# Tuning a nanobody against a lupin knottin

The starting design was a nanobody (VHH) of 120 residues, set against a Lupinus protein annotated as a knottin of the scorpion toxin type.

Target sequence: MAEAFVKKMTLFIVVTLLVWKIQPAECNALNYPLSPCSQPDCMDNCKRILRELYIIGFCANISSCICIYI

Starting nanobody: QVQLQESGGGLVQPGGSLRLSCAASGSIESYKYMGWYRQDPGKGRELVALIFSNGSTLYAGSVKGRFTISRDNAKNTVYLEMSSLKPEDTAVYYCNADVRRRGSPYPDFWGQGTQVTVSS

The predicted pose of the binder on its target:
Amino acid sequence: MAEAFVKKMTLFIVVTLLVWKIQPAECNALNYPLSPCSQPDCMDNCKRILRELYIIGFCANISSCICIYI
Amino acid sequence: QVQLQESGGGLVQPGGSLRLSCAASGSIESYKYMGWYRQDPGKGRELVALIFSNGSTLYAGSVKGRFTISRDNAKNTVYLEMSSLKPEDTAVYYCNADVRRRGSPYPDFWGQGTQVTVSS
Repeated sequence: MAEAFVKKMTLFIVVTLLVWKIQPAECNALNYPLSPCSQPDCMDNCKRILRELYIIGFCANISSCICIYI
Repeated sequence: QVQLQESGGGLVQPGGSLRLSCAASGSIESYKYMGWYRQDPGKGRELVALIFSNGSTLYAGSVKGRFTISRDNAKNTVYLEMSSLKPEDTAVYYCNADVRRRGSPYPDFWGQGTQVTVSS
């Protein structure tokens, strides 16, 4: 019981670290206040602000637009 | 209506330094952000650096470590300290401000631009 659990935990940790090593390039997040927030308006603001760094924009809530960028 | 006036551009040798200033006609404490974009002839405007109302900053990767953005709320002015300047930094630098308002899209305001030329 304890040995099998430790081996499973060790394998999980090793796999998690390997997945972490192959993750894509870092992305950053900008919280842009936008009230009211709509998907089209959030995307337009993110593109306007971030230009070539822009990846995607989405509303977190009615008053918050999240911009993901390189 | 916000007016933005840039200053501090000029000709400098590679490795040199310049400080750009952008004075706003209104109180900048309530602006969502202010900052700098730059443009080569025939190209679009490229983000350089922004400073947000909460004091956080954002830099393009090409200038990170060499440029520093800051603000003085009492003078309603934002600064761009540029060091280790390279020929590829040659451009017209535009001040930009996003004032707080409701609705979408939010309008932003631009200065007239100031030329920075890095050449020996």

Residues are numbered sequentially along each chain, with no antibody scheme applied. Every structure and outcome here was computed, and no affinity was measured.

The nanobody sat across a target helix and its neighboring strands. From CDR3, Asp98 and Asp108 formed salt bridges with the target's helical Arg48, and Asp98 also hydrogen-bonded to the target's Tyr32. From CDR1, Lys32 lay against that tyrosine, while Tyr33 bonded to Arg48 and packed on the target's Tyr32 and Ile49.

In CDR2, Phe52 and Leu58 rested on the target's Leu30 and Tyr69, respectively. The framework took part too: Tyr37 bonded to the backbone of the target's Ile49, Leu47 met the target's Leu50, and Glu46 sat near the target's like-charged Glu52.

Each candidate was built on the best design so far, the baseline, and compared with it.

## 1. K32L and Y106I

Swapped into the baseline, K32L and Y106I impaired predicted binding. The binder's Lys32 had packed on the target's Tyr32 and hydrogen-bonded to the backbone of its Pro33, while Tyr106 in CDR3 had no stable partner. Leucine cannot make a side-chain hydrogen bond, but the candidate gave no reliable pose, so the cause remained open.

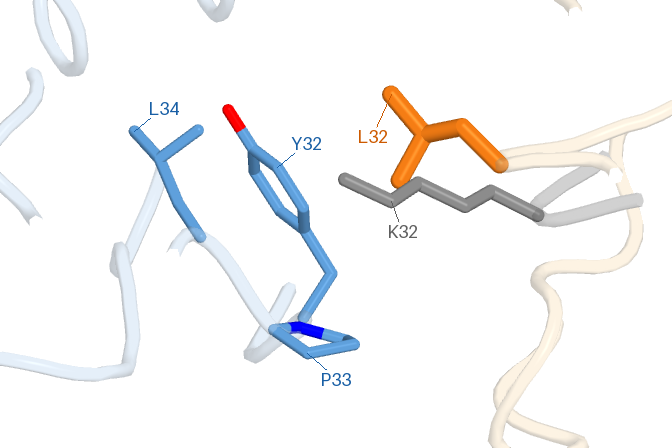
K32L near the target's Tyr32, Pro33 and Leu34, with the old side chain in gray, the new one in orange and target residues in blue. The close-ups each come from a single predicted structure, whose polar contacts are dashed; the description keeps to bonds found in a majority of the models.

## 2. R102K and D108H

Given R102K and D108H, the binder was predicted to bind far worse, and it could not be placed with confidence. In CDR3, Arg102 had only grazed the target's Ser35, and lysine kept its charge. Asp108 had paired with the target's Arg48, so removing that negative charge seemed the likelier problem.

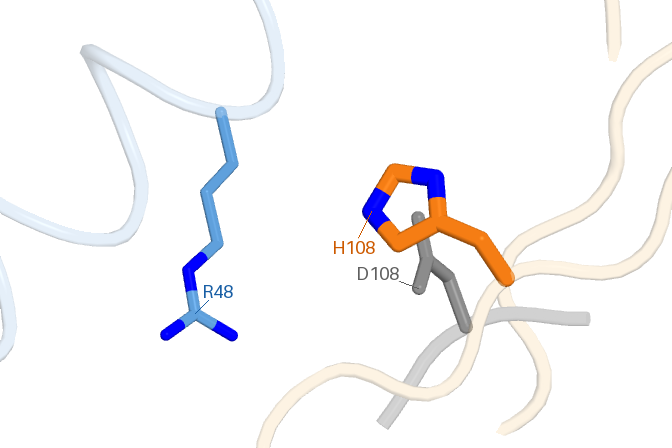
D108H beside the target's Arg48.

## 3. K32L and Y106W

The computed effect of K32L with Y106W was unfavorable, again without a dependable pose. Two quite different replacements for the binder's Tyr106 had now fared alike. That cast suspicion on the shared leucine, which replaced the lysine lying against the target's Tyr32, though position 106 might simply have disliked both substitutes.

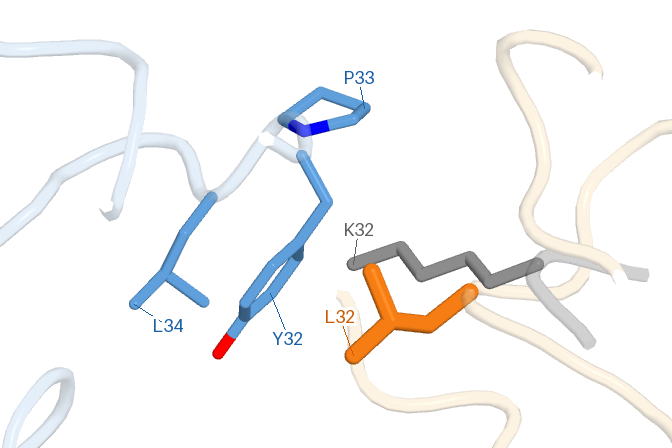
K32L with the target's Tyr32, Pro33 and Leu34.

## 4. N54S and L58I

Compared with the baseline, N54S and L58I were predicted to enhance affinity. In CDR2, neither Asn54 nor Ser54 held a steady contact. Leu58 had packed on the target's Tyr69, and Ile58 reached both Tyr69 and Leu30. Elsewhere, the binder's Tyr37 gained packing on the target's Ile49, while Leu47 lost the target's Leu50.

Isoleucine branches closer to the backbone than leucine and may have fitted this hydrophobic patch better, although neither mutation was tested alone. Both entered the baseline.

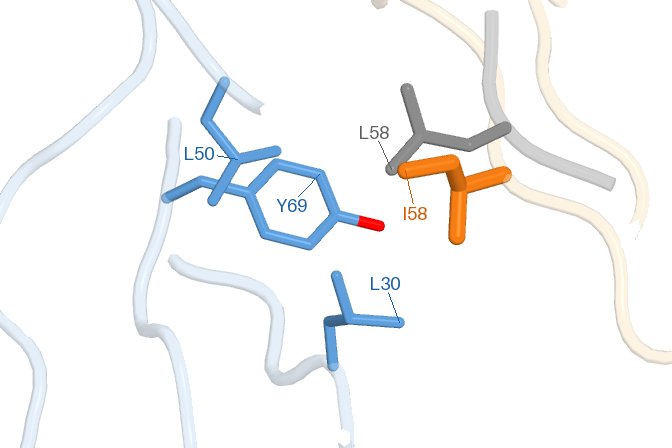
L58I among the target's Leu30, Leu50 and Tyr69.

## 5. P107W and D108Q

The sequence containing P107W and D108Q was modelled as binding more loosely. In the baseline, both CDR3 residues met the target's Arg48, Pro107 by packing and Asp108 through a salt bridge. Trp107 found no lasting contact. Gln108 still packed on the arginine and hydrogen-bonded to it, but a neutral amide cannot supply a countercharge. Either loss could have mattered, as could the packing lost by the binder's Tyr33 and Tyr37.

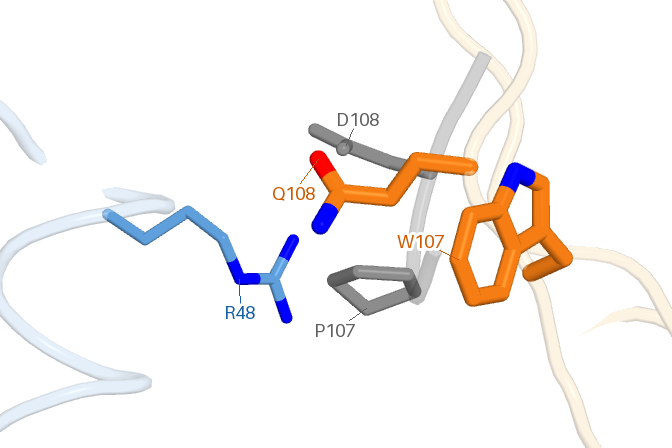
P107W and D108Q around the target's Arg48.

## 6. K32A and D108Q

K32A and D108Q together were expected to lower affinity. The binder's Lys32, which in this baseline both packed on and hydrogen-bonded to the target's Tyr32, became an alanine that scarcely reached it. Gln108 lay against the target's Arg48 without a salt bridge. Two polar interactions had gone at once, and this candidate could not separate their costs.

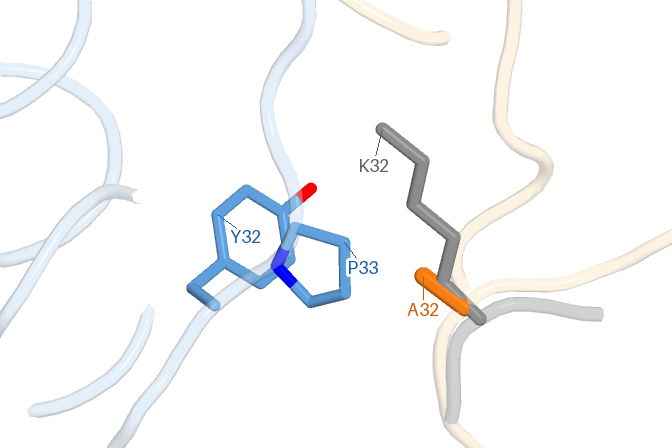
K32A next to the target's Tyr32 and Pro33.

## 7. K32P and D98V

Introducing K32P and D98V severely impaired predicted binding and left no trustworthy pose. The binder's Asp98 had linked two target residues, with a hydrogen bond to Tyr32 and a salt bridge to Arg48, and valine can make neither. Proline removed the lysine's bond to the same tyrosine and may also have strained the CDR1 backbone.

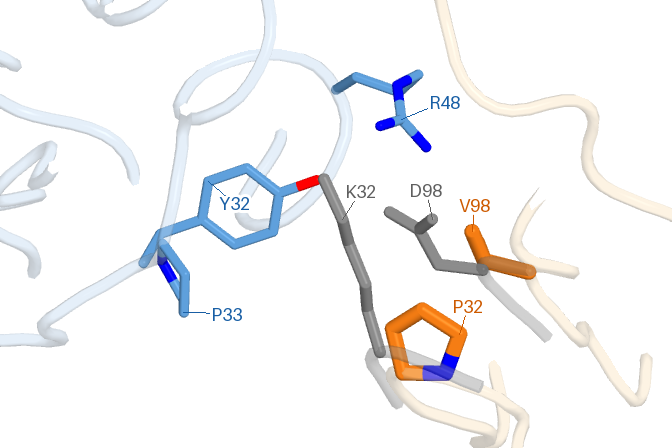
K32P and D98V with the target's Tyr32, Pro33 and Arg48.

## 8. Y33W and D98N

With Y33W and D98N, the prediction was for worse binding. The binder shifted, and Trp33 packed along the target's helix on Asn45, Arg48 and Ile49, without the hydrogen bond Tyr33 had made to Arg48. Asn98 only brushed that arginine and no longer bonded to the target's Tyr32. The binder's Lys32 moved from the tyrosine to Asn45.

Asparagine is nearly aspartate's shape, so the result hinted that charge mattered, though the bulkier tryptophan could also have driven the shift.

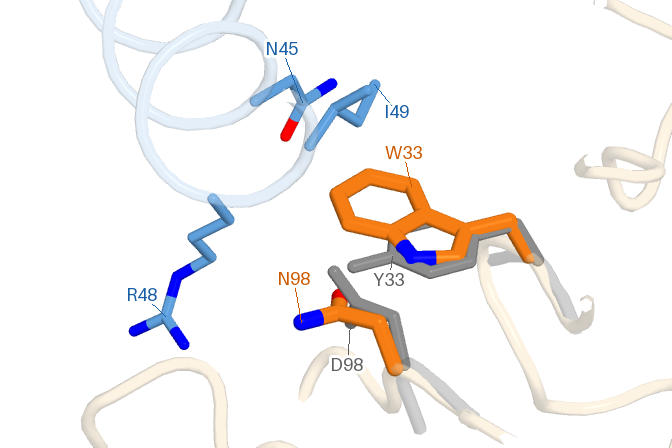
Y33W and D98N near the target's Asn45, Arg48 and Ile49, with the old binder laid onto the new pose.

## 9. Y33A and F52E

Y33A with F52E had an unfavorable predicted effect. Ala33 hardly touched the target's Arg48 and gave up the tyrosine's packing. In a shifted pose, Glu52 of the binder left the target's Leu30, where Phe52 had rested, to bond with the target's Tyr32 and form a salt bridge with Arg48. The binder's Lys32 ended up beside that arginine, positive against positive. A new salt bridge apparently could not pay for the rearrangement.

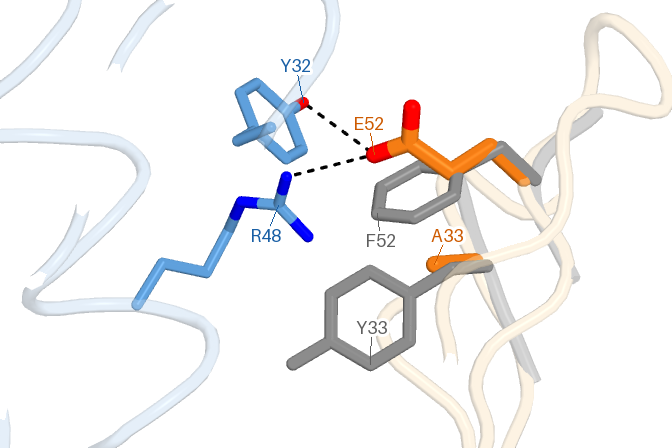
Y33A and F52E with the target's Tyr32 and Arg48, the old binder overlaid on the new pose.

## 10. K32A

On its own, K32A was predicted to roughly preserve affinity, and the baseline stayed as it was. Ala32 made only a glancing contact with the target's Tyr32, so the lysine's packing and hydrogen bond appeared dispensable.

This pointed to D108Q as the main cost in candidate 6. It also suggested that any harm from leucine or proline at binder position 32 came from their shapes rather than from losing lysine.

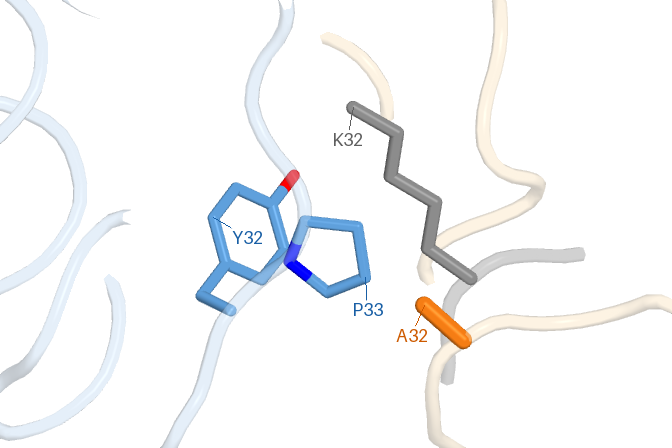
K32A alongside the target's Tyr32 and Pro33.

## 11. I58M and D98V

The sequence carrying I58M and D98V was predicted to bind far more loosely, with no credible pose. Methionine put a longer, more flexible chain where Ile58 had met the target's Leu30 and Tyr69. Valine again removed the acid facing the target's Arg48. Both D98V candidates had suffered large drops, making it the stronger suspect.

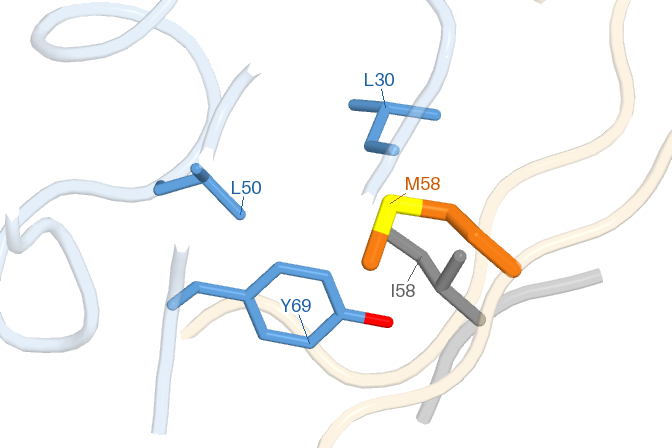
I58M facing the target's Leu30, Leu50 and Tyr69.

## 12. L50I and P107I

L50I and P107I in the binder were expected to lower affinity. At CDR2 position 50, leucine and isoleucine both just skimmed the target's Ile49. The clearer change was in CDR3, where Ile107 lost the packing that Pro107 had made on the target's Arg48. The binder's Tyr33 also came off the target's Tyr32. Proline's rigid ring may have helped hold the loop against the helix.

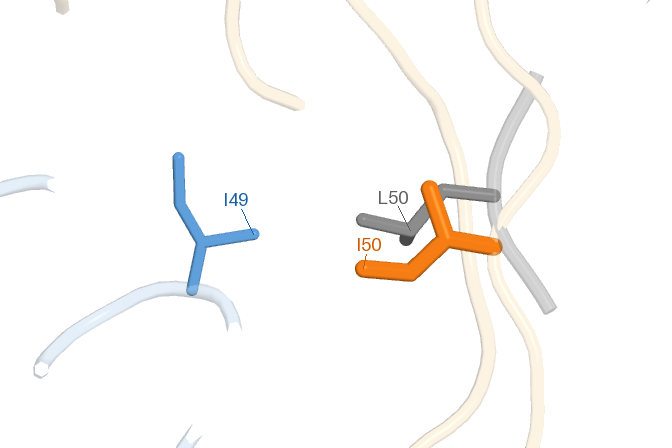
L50I near the target's Ile49.

## 13. Y33L and Y59W

Placed in the baseline, Y33L and Y59W sharply impaired computed binding, and no pose was convincing. Leucine lacked both the ring that had packed on the target's Tyr32 and Ile49 and the hydroxyl suited to bonding with Arg48. Tyr59 in CDR2 had been only marginally in touch with the target's Tyr69. Position 33 had more to lose, though a clash from tryptophan could not be excluded.

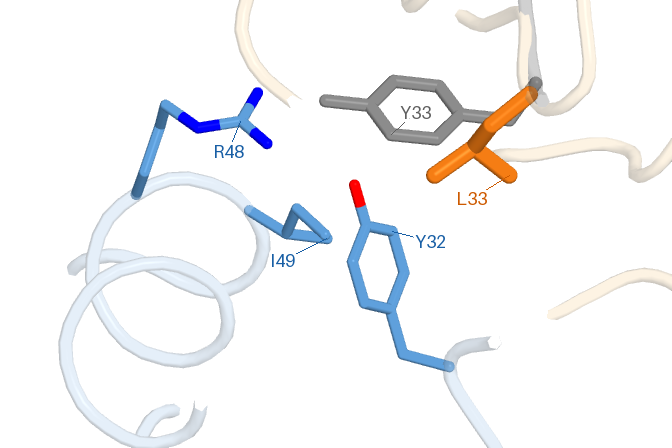
Y33L amid the target's Tyr32, Arg48 and Ile49.

## 14. F52L

Given F52L, the binder was predicted to bind about as well as before. Leu52 packed on the target's Leu30 just as Phe52 had, suggesting that this CDR2 contact needed hydrophobic surface but no aromatic ring. The baseline kept phenylalanine.

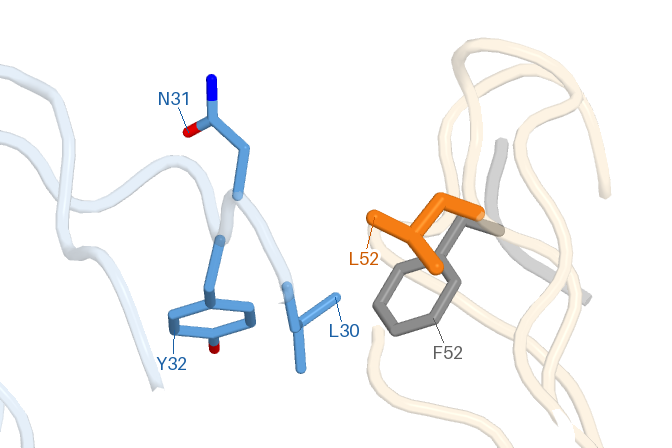
F52L by the target's Leu30, Asn31 and Tyr32.

## 15. Y33H and D98L

The predicted effect of Y33H with D98L was strongly unfavorable, and the binder's placement was uncertain. Both original residues had engaged the target's Arg48 and Tyr32. Histidine has a shorter reach than tyrosine, and leucine offers neither charge nor hydrogen bonding, so the pair probably undid much of that polar network.

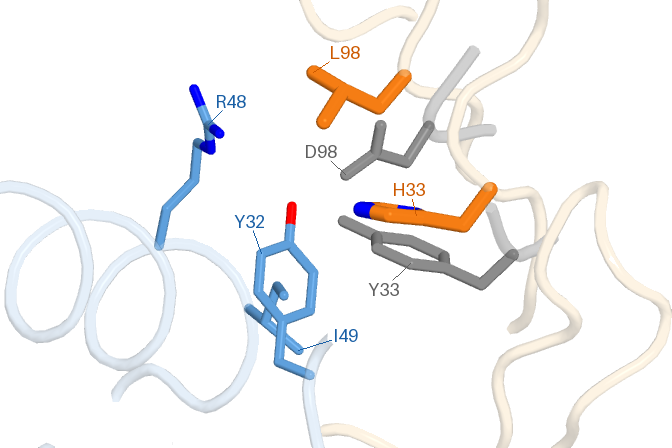
Y33H and D98L with the target's Tyr32, Arg48 and Ile49.

## 16. T57L and R100G

Relative to the baseline, T57L and R100G were predicted to enhance affinity, and both were carried forward. In CDR2, Leu57 just reached the target's Tyr69, where threonine had made no steady contact. Position 100 in CDR3 had none before or after. The binder's Asp108 added packing on the target's Arg48, while its Lys32 lost a hydrogen bond and its Tyr37 some packing.

These contacts did not clearly explain the gain. Glycine may have let CDR3 settle, or removing a positive charge may have eased the approach to Arg48.

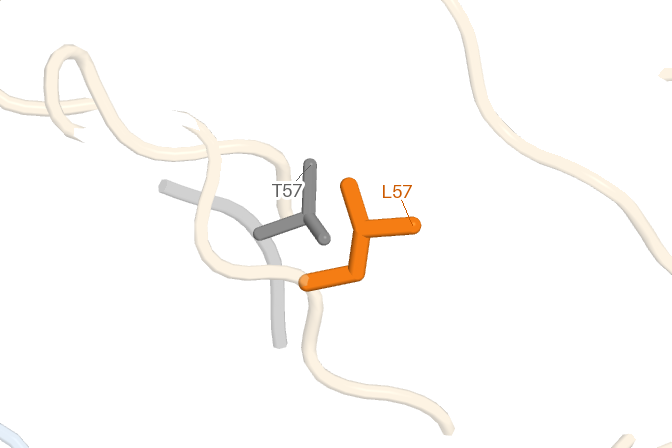
T57L, with no target residue close enough to be drawn.

## 17. S56T

The sequence containing S56T was modelled as binding more tightly and became the baseline. Ser56 in CDR2 had no consistent contact, whereas Thr56 lightly touched the target's Leu30. Nearby, the binder's Ile58 gained packing on the target's Leu50. The gain belonged to this single mutation, whose added methyl group perhaps seated CDR2 more snugly on the hydrophobic patch.

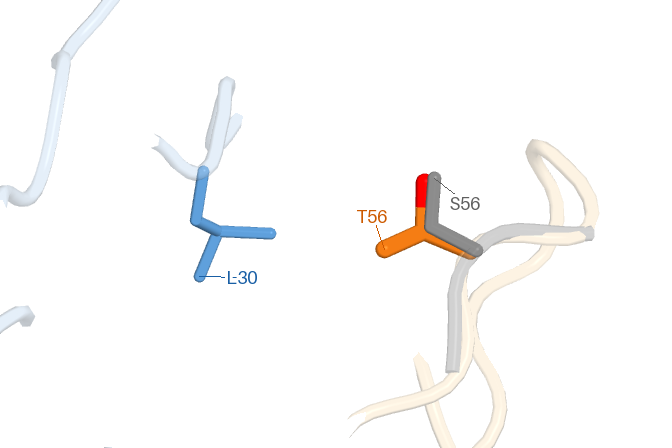
S56T beside the target's Leu30.

## 18. R102M

R102M was expected to leave affinity essentially intact, and it was not adopted. Neither arginine nor methionine at this CDR3 position kept hold of the target. That tolerance supported the idea that D108H, rather than R102K, had caused the drop in candidate 2.

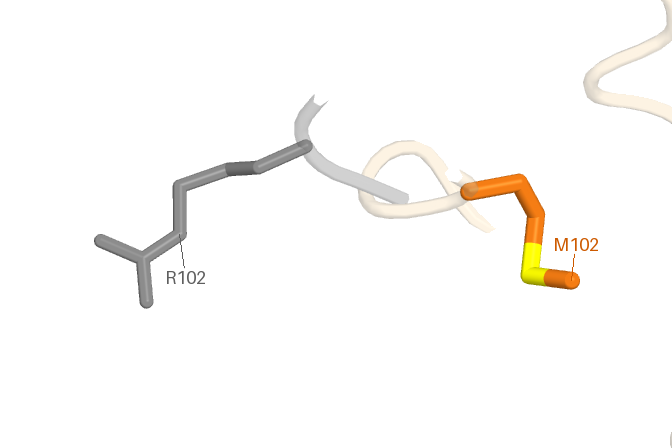
R102M with the old binder laid onto the new pose and no target residue near enough to draw.

## 19. L50I and P105G

Swapping in L50I and P105G did not appreciably alter predicted binding, so the baseline stood. The binder's Ile50 still only skimmed the target's Ile49, and position 105 in CDR3 remained without a steady partner. Tyr106 picked up packing on the target's Arg48, while Ile58 lost the target's Leu30. With L50I tolerated here, P107I became the likelier cause of the loss in candidate 12.

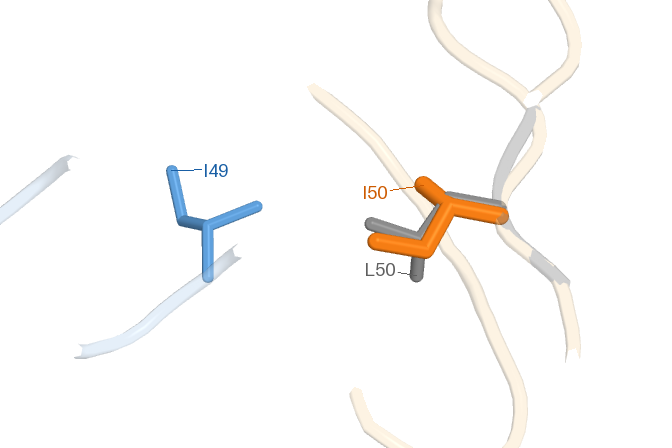
L50I next to the target's Ile49.

## The best design

Candidate 17 was the best overall, carrying N54S, S56T, T57L, L58I and R100G. It was predicted to bind far better than the starting nanobody, with moderate confidence in the modelled interface.

Final sequence: QVQLQESGGGLVQPGGSLRLSCAASGSIESYKYMGWYRQDPGKGRELVALIFSSGTLIYAGSVKGRFTISRDNAKNTVYLEMSSLKPEDTAVYYCNADVGRRGSPYPDFWGQGTQVTVSS

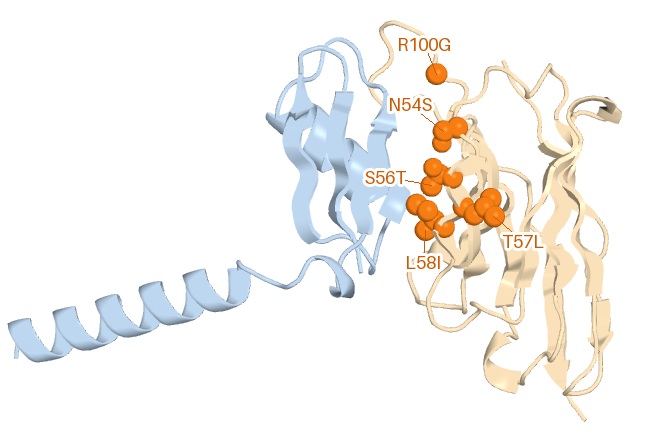
The final complex, with the target in pale blue, the binder in pale orange and the side chains that differ from the start as orange spheres.

## What this target wants

The predictions favored a binder built around the target's Arg48. Aspartates at binder positions 98 and 108 supplied countercharge, Tyr33 gave it a hydrogen bond while packing on the target's Ile49, and Pro107 lay against it. Asp98 also tied in the target's Tyr32. Every candidate that replaced one of these four binder residues fared worse, although each carried a second mutation.

The predictions also favored hydrophobic cover for the target's Leu30, Leu50 and Tyr69. The best arrangement had isoleucine at binder position 58 and threonine at 56, with phenylalanine at 52, where leucine had served about as well. Framework Tyr37 and Leu47 were never varied and remained in contact with the target's helix and the loop after it.

Binder positions 50, 102 and 105 tolerated the changes seen in neutral candidates, and position 32 accepted alanine. The predictions argued against neutralizing either aspartate or replacing Tyr33 or Pro107 and, more tentatively, against leucine or proline at 32 or an acid at 52.